# Mutations in a minibinder against ribosomal protein bL9

Our target is the large ribosomal subunit protein bL9 from Legionella pneumophila.

Target sequence: MEVILLEKVRNLGNLGDKVHVKSGYGRNYLIPQNKAVFATEQNIELFQKRRAELEKKAQQALANAEQRAAKLNDTTIVISAMASDEGKLYGSVGVNEIKDALIEKQIEISKREIVMPEGPLHSIGNYVVEVHVHSDVVANLQVEIISAK

Starting binder: DELLELLSQFSEEELRNLPDELYDKVLERYGVEIWELNERRRAERRAAGGSAEFSPEEARRSFRAAAAEFVRRKRAERARRASQ

Structure prediction before any mutation:
């Protein structure tokens, strides 16, 4: 199916682009997420009439994401965990623990936004965890894991 | 409109669960209008204290519900004009 993007979609295109996608991807992901509409002549015409509003919404979303990223970049969270004398955690620190620590600092982030490609953390120390707050905006969260005992 | 005539026979539950082929025709004809309705419904949910983020499954169900509501409203508008 062909669709018109209503916002930037990573690895697919920018606002206003007409792109070809698999029908299931368009119908069940792009369109329901308000990221695209079916690229018919009628929808193209209506989109052009709405373009300024959509561009303003995209700029506002980017600005909000940049503000969230700035807050996260200035934040260090401290997580106390049980560790051996050599600093190895008996458990691990993953997305759940990081989200819980951010909630304690009154910063609301979804688990989906927290990216840990190598999996949970297993030792005390200082880490940088990426938080993808927008398709174009990545924050670097400082995470310090200390020994509870 | 043949599509609205066909859809007038469907219950609310059936409209929320249209077969993909028929659903695609609804999206082709009314996609921007349904998108606008869905945006208003999401804004109302946020104002009532709901989450600003939808899971993919929640988003899919919400958009199909917006499509069903749009079809219902469109049928009611046609009925009012026909009675004038």
């Amino acid at each position: 199916m062909e669709v018109i993007l209503l916002e930037k979609v990573r690895n697919l295109g920018n606002l206003g682009d007409k792109v070809h996608v698999k029908s299931g991807y368009g119908r069940n992901y792009l369109i329901p997420q308000n990221k695209a509409v079916f690229a018919t002549e009628q929808n193209i015409e209506l989109f052009q009439k709405r373009r300024a509003e959509l561009e303003k919404k995209a700029q506002q979303a980017l600005a909000n994401a940049e503000q969230r990223a700035a807050k996260l970049n200035d934040t260090t969270i401290v997580i106390s965990a049980m560790a051996s004398d050599e600093g190895k955690l008996y458990g691990s620190v993953g997305v759940n623990e990081i989200k819980d620590a951010l909630i304690e600092k009154q910063i609301e982030i979804s688990k989906r936004e927290i990216v840990m490609p190598e999996g949970p953390l297993h030792s005390i120390g200082n880490y940088v965890v990426e938080v993808h707050v927008h398709s174009d905006v990545v924050a670097n969260l400082q995470v310090e894991i200390i020994s509870a005992k | 409109d043949e599509l609205l005539e066909l859809l007038s026979q469907f219950s609310e539950e059936e409209l929320r669960n249209l077969p993909d082929e028929l659903y695609d025709k609804v999206l082709e004809r009314y996609g921007v209008e349904i998108w606008e309705l869905n945006e208003r419904r999401r804004a109302e949910r946020r104002a009532a204290g709901g989450s600003a983020e939808f899971s993919p499954e929640e988003a899919r169900r919400s958009f199909r519900a917006a499509a069903a509501e749009f079809v219902r409203r469109k049928r009611a508008e046609r009925a009012r004009r026909a009675s004038q």

Every structure and every verdict on binding here is a computed prediction, not a measurement.

## E39S

We begin with E39S, in the binder's third helix, which is expected to leave binding about the same. Glutamate hydrogen-bonds to the target's N34 and rests against it. The shorter serine keeps only the bond, so the extra packing seems dispensable. We keep the starting design.

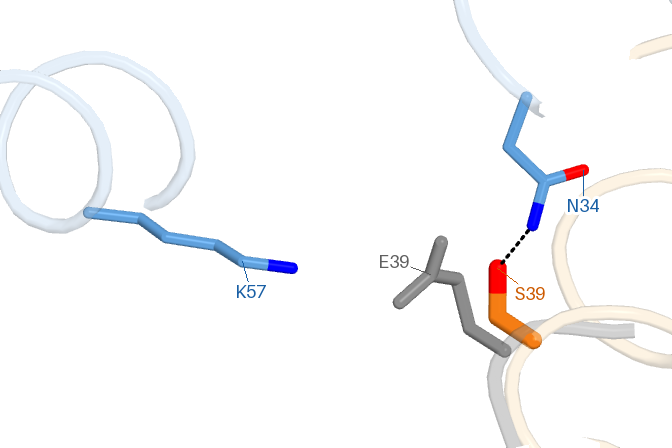
E39S near target N34 and K57, with the old side chain gray, the new one orange and target residues blue. The close-ups each come from a single predicted structure, whose polar contacts are dashed; a bond that most other predictions lack is treated as absent in the text.

## S55N

S55N, in a binder loop, makes no real difference to predicted binding. Serine and asparagine both merely graze the target's Q33, which may leave little to gain or lose. Serine stays.

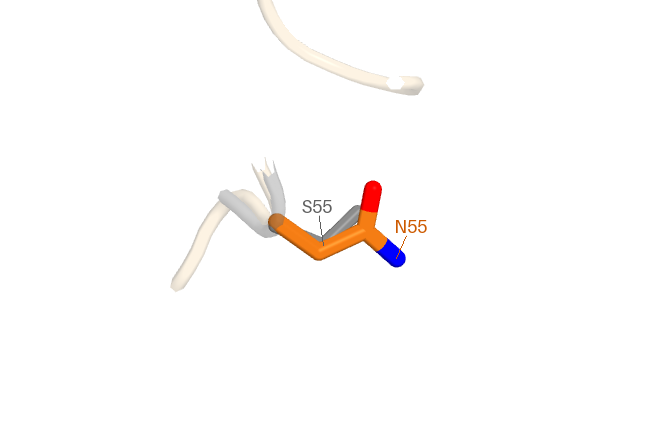
S55N, with no target residue close enough to draw.

## N38I

Back in helix 3, N38I is expected to hurt. The original asparagine hydrogen-bonds to the target's N34, which an isoleucine side chain cannot do. That is a plausible cause, though the mutant cannot be placed reliably on the target. We keep asparagine.

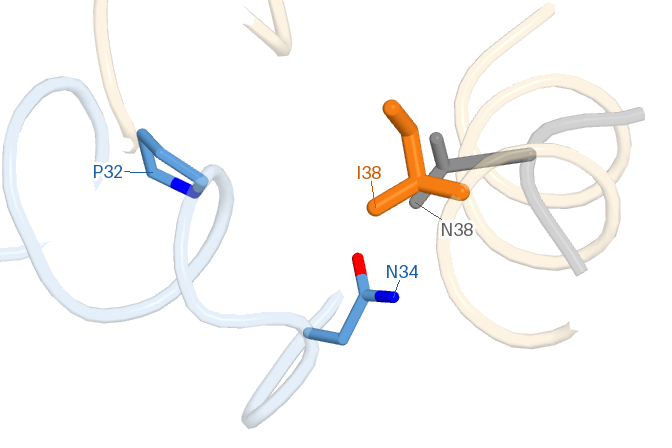
N38I beside target P32 and N34.

## R29Q

R29Q is expected neither to help nor to hurt. This helix 3 arginine has a backbone hydrogen bond to the target's Q42, whereas glutamine only brushes that residue. The bond apparently counts for little, and the mutation is set aside.

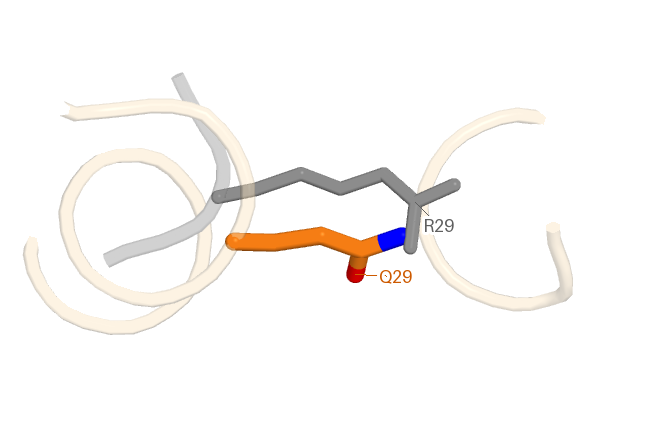
R29Q, with no target residue within drawing range.

## E53N

With E53N, predicted binding holds steady. Neither side chain makes a lasting contact with the target from this binder loop, perhaps explaining why removing the charge matters so little. The start remains the best design so far.

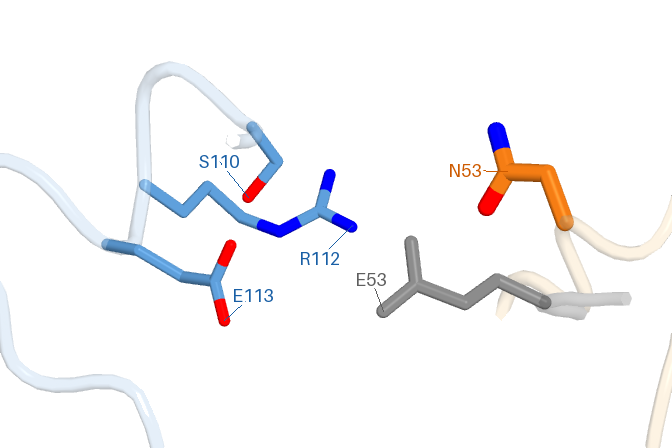
E53N near target S110, R112 and E113.

## E28V/E36Y/N38L

Now take E28V/E36Y/N38L, all in helix 3, which is expected to hurt badly. Beforehand, the binder's E28 lies against target F38 and T40, with backbone hydrogen bonds to T40 and N43. Binder E36 forms a salt bridge with target R50, and binder N38 bonds to target N34.

Greasier side chains probably suit these largely polar partners poorly. But no dependable complex emerges, so we drop the design without blaming any one mutation.

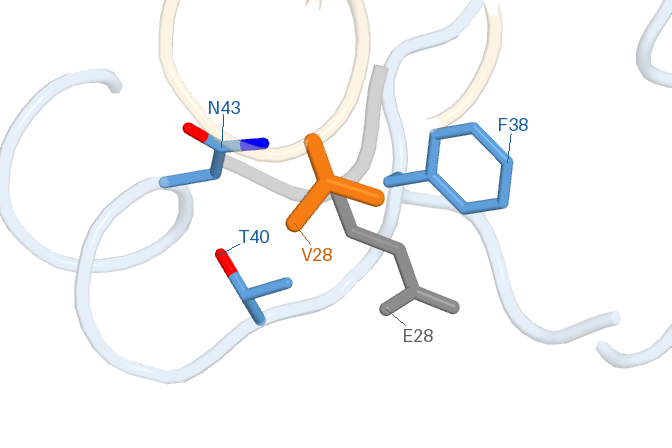
E28V beside target F38, T40 and N43.

## E28L/W35F/F63V

E28L/W35F/F63V is expected to hurt. Besides replacing the binder's E28, it shrinks two aromatics: W35 in helix 3, which covers target L6, N34 and L54, and F63 in helix 4, which sits on target I31 and P32. Smaller side chains may leave these patches underfilled, although the new arrangement is too uncertain to tell. None of the three is kept.

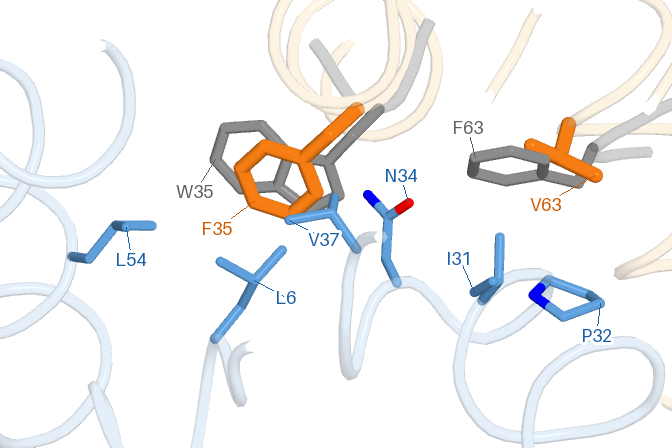
W35F and F63V among target L6, I31, P32, N34, V37 and L54.

## Y23Q/G31L/E36W

We expect Y23Q/G31L/E36W to hurt a great deal. In the starting helix 3, Y23 leans on target R27, G31 skims target V37 and N43, and E36 pairs with target R50. Tryptophan cannot preserve that charge pair, and leucine may crowd the space glycine leaves open. Without a trustworthy structure, both ideas remain guesses. We discard the set.

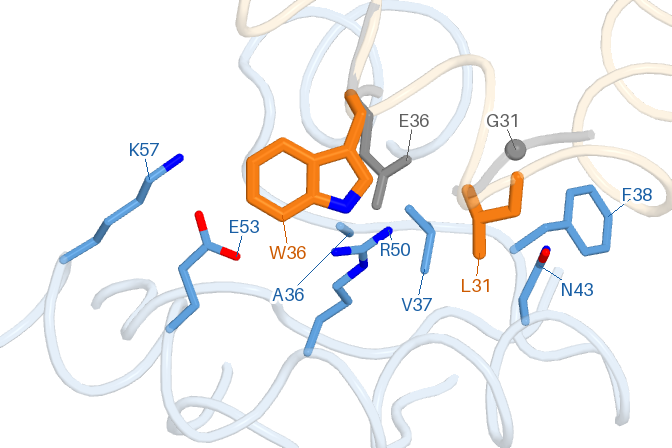
E36W and G31L laid onto the earlier design's pose, near target residues including V37, N43 and R50.

## R60L

In helix 4, R60L leaves expected binding roughly where it was. Arginine touches the target's N28, and leucine reaches both N28 and P32. Meanwhile the binder's E28 loses its backbone hydrogen bond to target T40, so gain and loss may cancel. Leucine is not adopted.

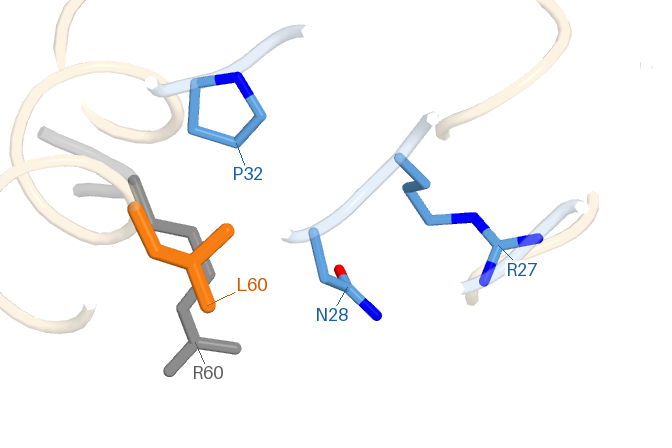
R60L with target R27, N28 and P32.

## F63W

F63W comes out about even in predicted binding. Tryptophan preserves the packing against target I31 and P32, and its ring NH allows hydrogen bonding to their backbone. The binder also gains contacts with target N43 and N34, but gives up some packing on target R27 and V37. This looks like a trade, and we retain phenylalanine.

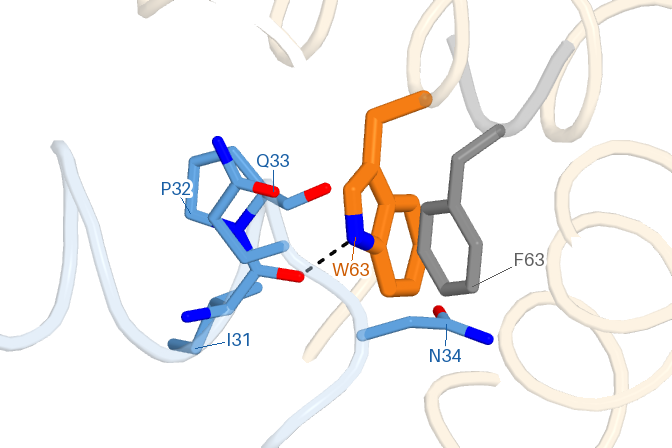
F63W beside target I31, P32, Q33 and N34.

## Y23Q/N38S/S55Y

Together, Y23Q/N38S/S55Y are expected to hurt. They remove the ring lying on target R27, shorten a hydrogen-bonding partner of target N34, and add bulk near target Q33. How this binder would sit is unclear, and we leave it behind. Three designs replacing the binder's N38 have now fared poorly, though only N38I isolates that position.

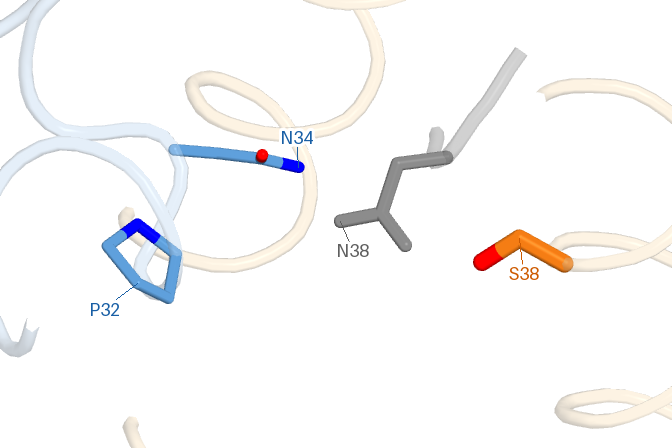
N38S laid onto the earlier design's pose, near target P32 and N34.

## R60I

R60I is expected to help. Isoleucine keeps arginine's contact with target N28 and adds P32, whose ring suits a nonpolar neighbor. Over in helix 3, the binder's G31 and V32 gain backbone hydrogen bonds to target N43, and its E33 meets target L46.

Remember that leucine reaches the same two residues without benefit, so touching P32 cannot be the whole explanation. Perhaps isoleucine, which branches closer to the backbone, seats the helices better. This becomes the best design so far.

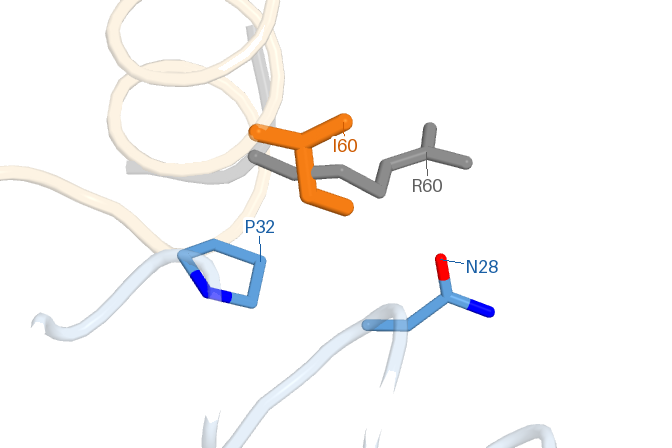
R60I against target N28 and P32.

## E39Q

On that background, we expect E39Q to help. Glutamine removes a negative charge while bonding to and resting against target N34, just as glutamate does. Elsewhere, binder D20 loses its salt bridge and packing with target R27, and binder V32 parts from target V37. These contacts do not explain the gain. We carry E39Q forward with R60I.

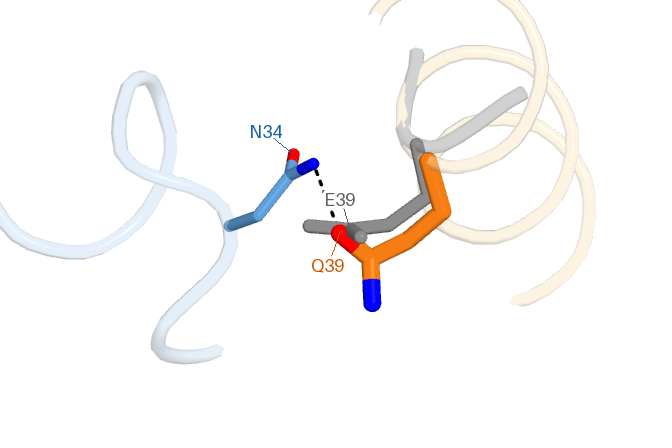
E39Q beside target N34.

## Y30F/W35K/I60Q

Y30F/W35K/I60Q is expected to hurt severely. Binder position 30 loses a faint touch on target N43. Lysine at 35 still reaches target L6 and N34, and adds V37, but lacks tryptophan's contact with L54 and its bond to the N34 backbone. Glutamine at 60 holds on to target N28 and lets go of P32.

Putting polar groups against nonpolar patches is a likely cause, though we cannot divide the cost among the mutations. We stay with E39Q/R60I.

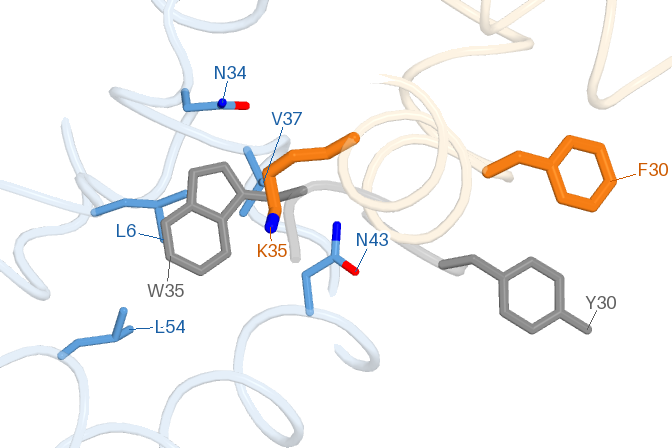
W35K and Y30F with target L6, N34, V37, N43 and L54.

## L27F

The single mutation L27F is expected to hurt greatly. This helix 3 leucine nestles against target F38 and makes a backbone hydrogen bond to target N43. Phenylalanine is also hydrophobic, but its rigid ring may be too large here; there is no reliable placement to check that against. Leucine stays.

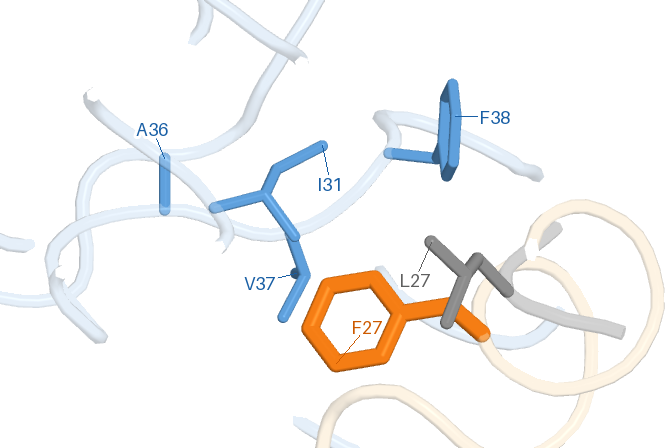
L27F among target I31, A36, V37 and F38.

## V32F/E33L/Q39E

Next comes V32F/E33L/Q39E, which is expected to help. Valine at binder position 32 contacts target N43, L46 and F47. Phenylalanine keeps those, along with the backbone bond to N43, and extends to target L6, R50 and L54. Its ring appears to fill a broad, mostly hydrophobic hollow.

Leucine at 33 touches target L46, as glutamate does, but offers it a nonpolar partner. Position 39 returns to glutamate and still bonds to target N34. This comparison alone cannot assign credit, and all three mutations enter the best design so far.

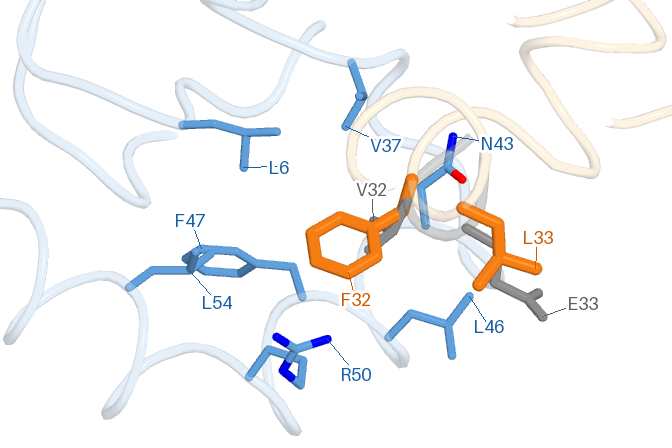
V32F and E33L with target residues including L6, L46, F47, R50 and L54.

## F32V

F32V, restoring valine alone, is expected to hurt sharply. Valine touches target V37, N43 and L46 and keeps the backbone bond, but falls short of L6, F47, R50 and L54. The binder's W35, N38 and R42 also each lose a contact with target N34, and renewed contacts with target R27 evidently do not compensate. Because only one residue changes, we have good evidence that the ring matters in this background. We keep it.

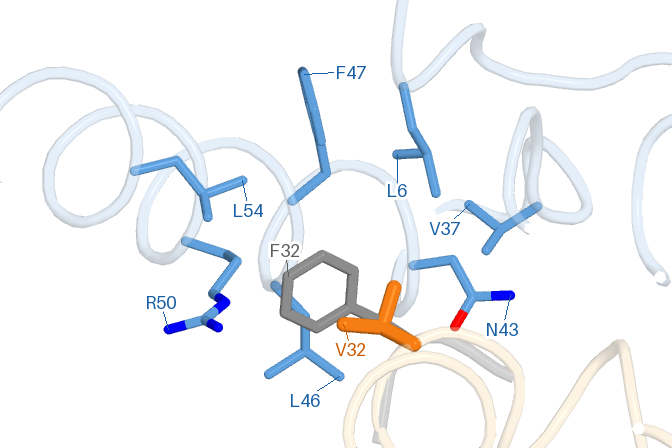
F32V with target L6, V37, N43, L46, F47, R50 and L54.

## F54Y

F54Y is expected to have little effect. Either residue in this binder loop makes a backbone hydrogen bond to target Q33, an interaction that presumably has no use for the added hydroxyl. Phenylalanine remains.

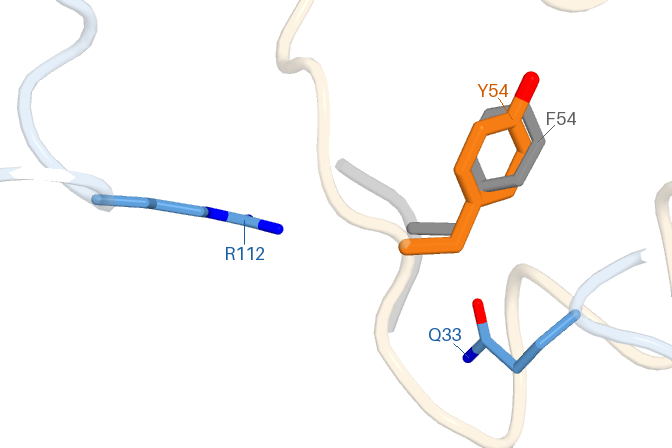
F54Y near target Q33 and R112.

## What this target wants from a binder

The best design overall carries V32F/E33L/R60I. It is predicted to bind far better than the start, with a confidently modelled interface.

Final sequence: DELLELLSQFSEEELRNLPDELYDKVLERYGFLIWELNERRRAERRAAGGSAEFSPEEAIRSFRAAAAEFVRRKRAERARRASQ

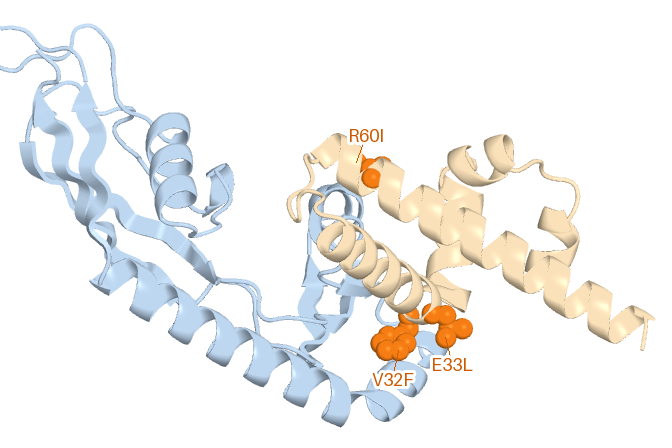
The final complex, with the target pale blue, the binder pale orange and the V32F/E33L/R60I side chains as orange spheres.

The predictions favor well-fitted hydrophobic side chains on binder helices 3 and 4. The clearest case is phenylalanine at 32, spanning target L6, L46, F47 and L54. They also favor leucine at 27 against target F38, and isoleucine at 60 against target N28 and P32. At 63, either phenylalanine or tryptophan serves. The binder's W35 and L33 fit this pattern too, though their support comes only from combined mutations.

Around that core, the predictions favor polar partners for target N34: asparagine at binder position 38 and a hydrogen-bonding residue at 39. Glutamine outperforms glutamate there, but is untested alongside the binder's F32. The final model also pairs binder D24, E36 and E53 with target R27, R50 and R112, respectively, although E53 is replaceable in the starting design.

What should we avoid? The predictions argue against phenylalanine at binder position 27, valine at 32 and isoleucine at 38. More tentatively, they discourage lysine or a smaller ring at 35, and trading the acid at 36 for an aromatic. Extra bulk appears to pay only where the target has room and a nonpolar surface to meet it.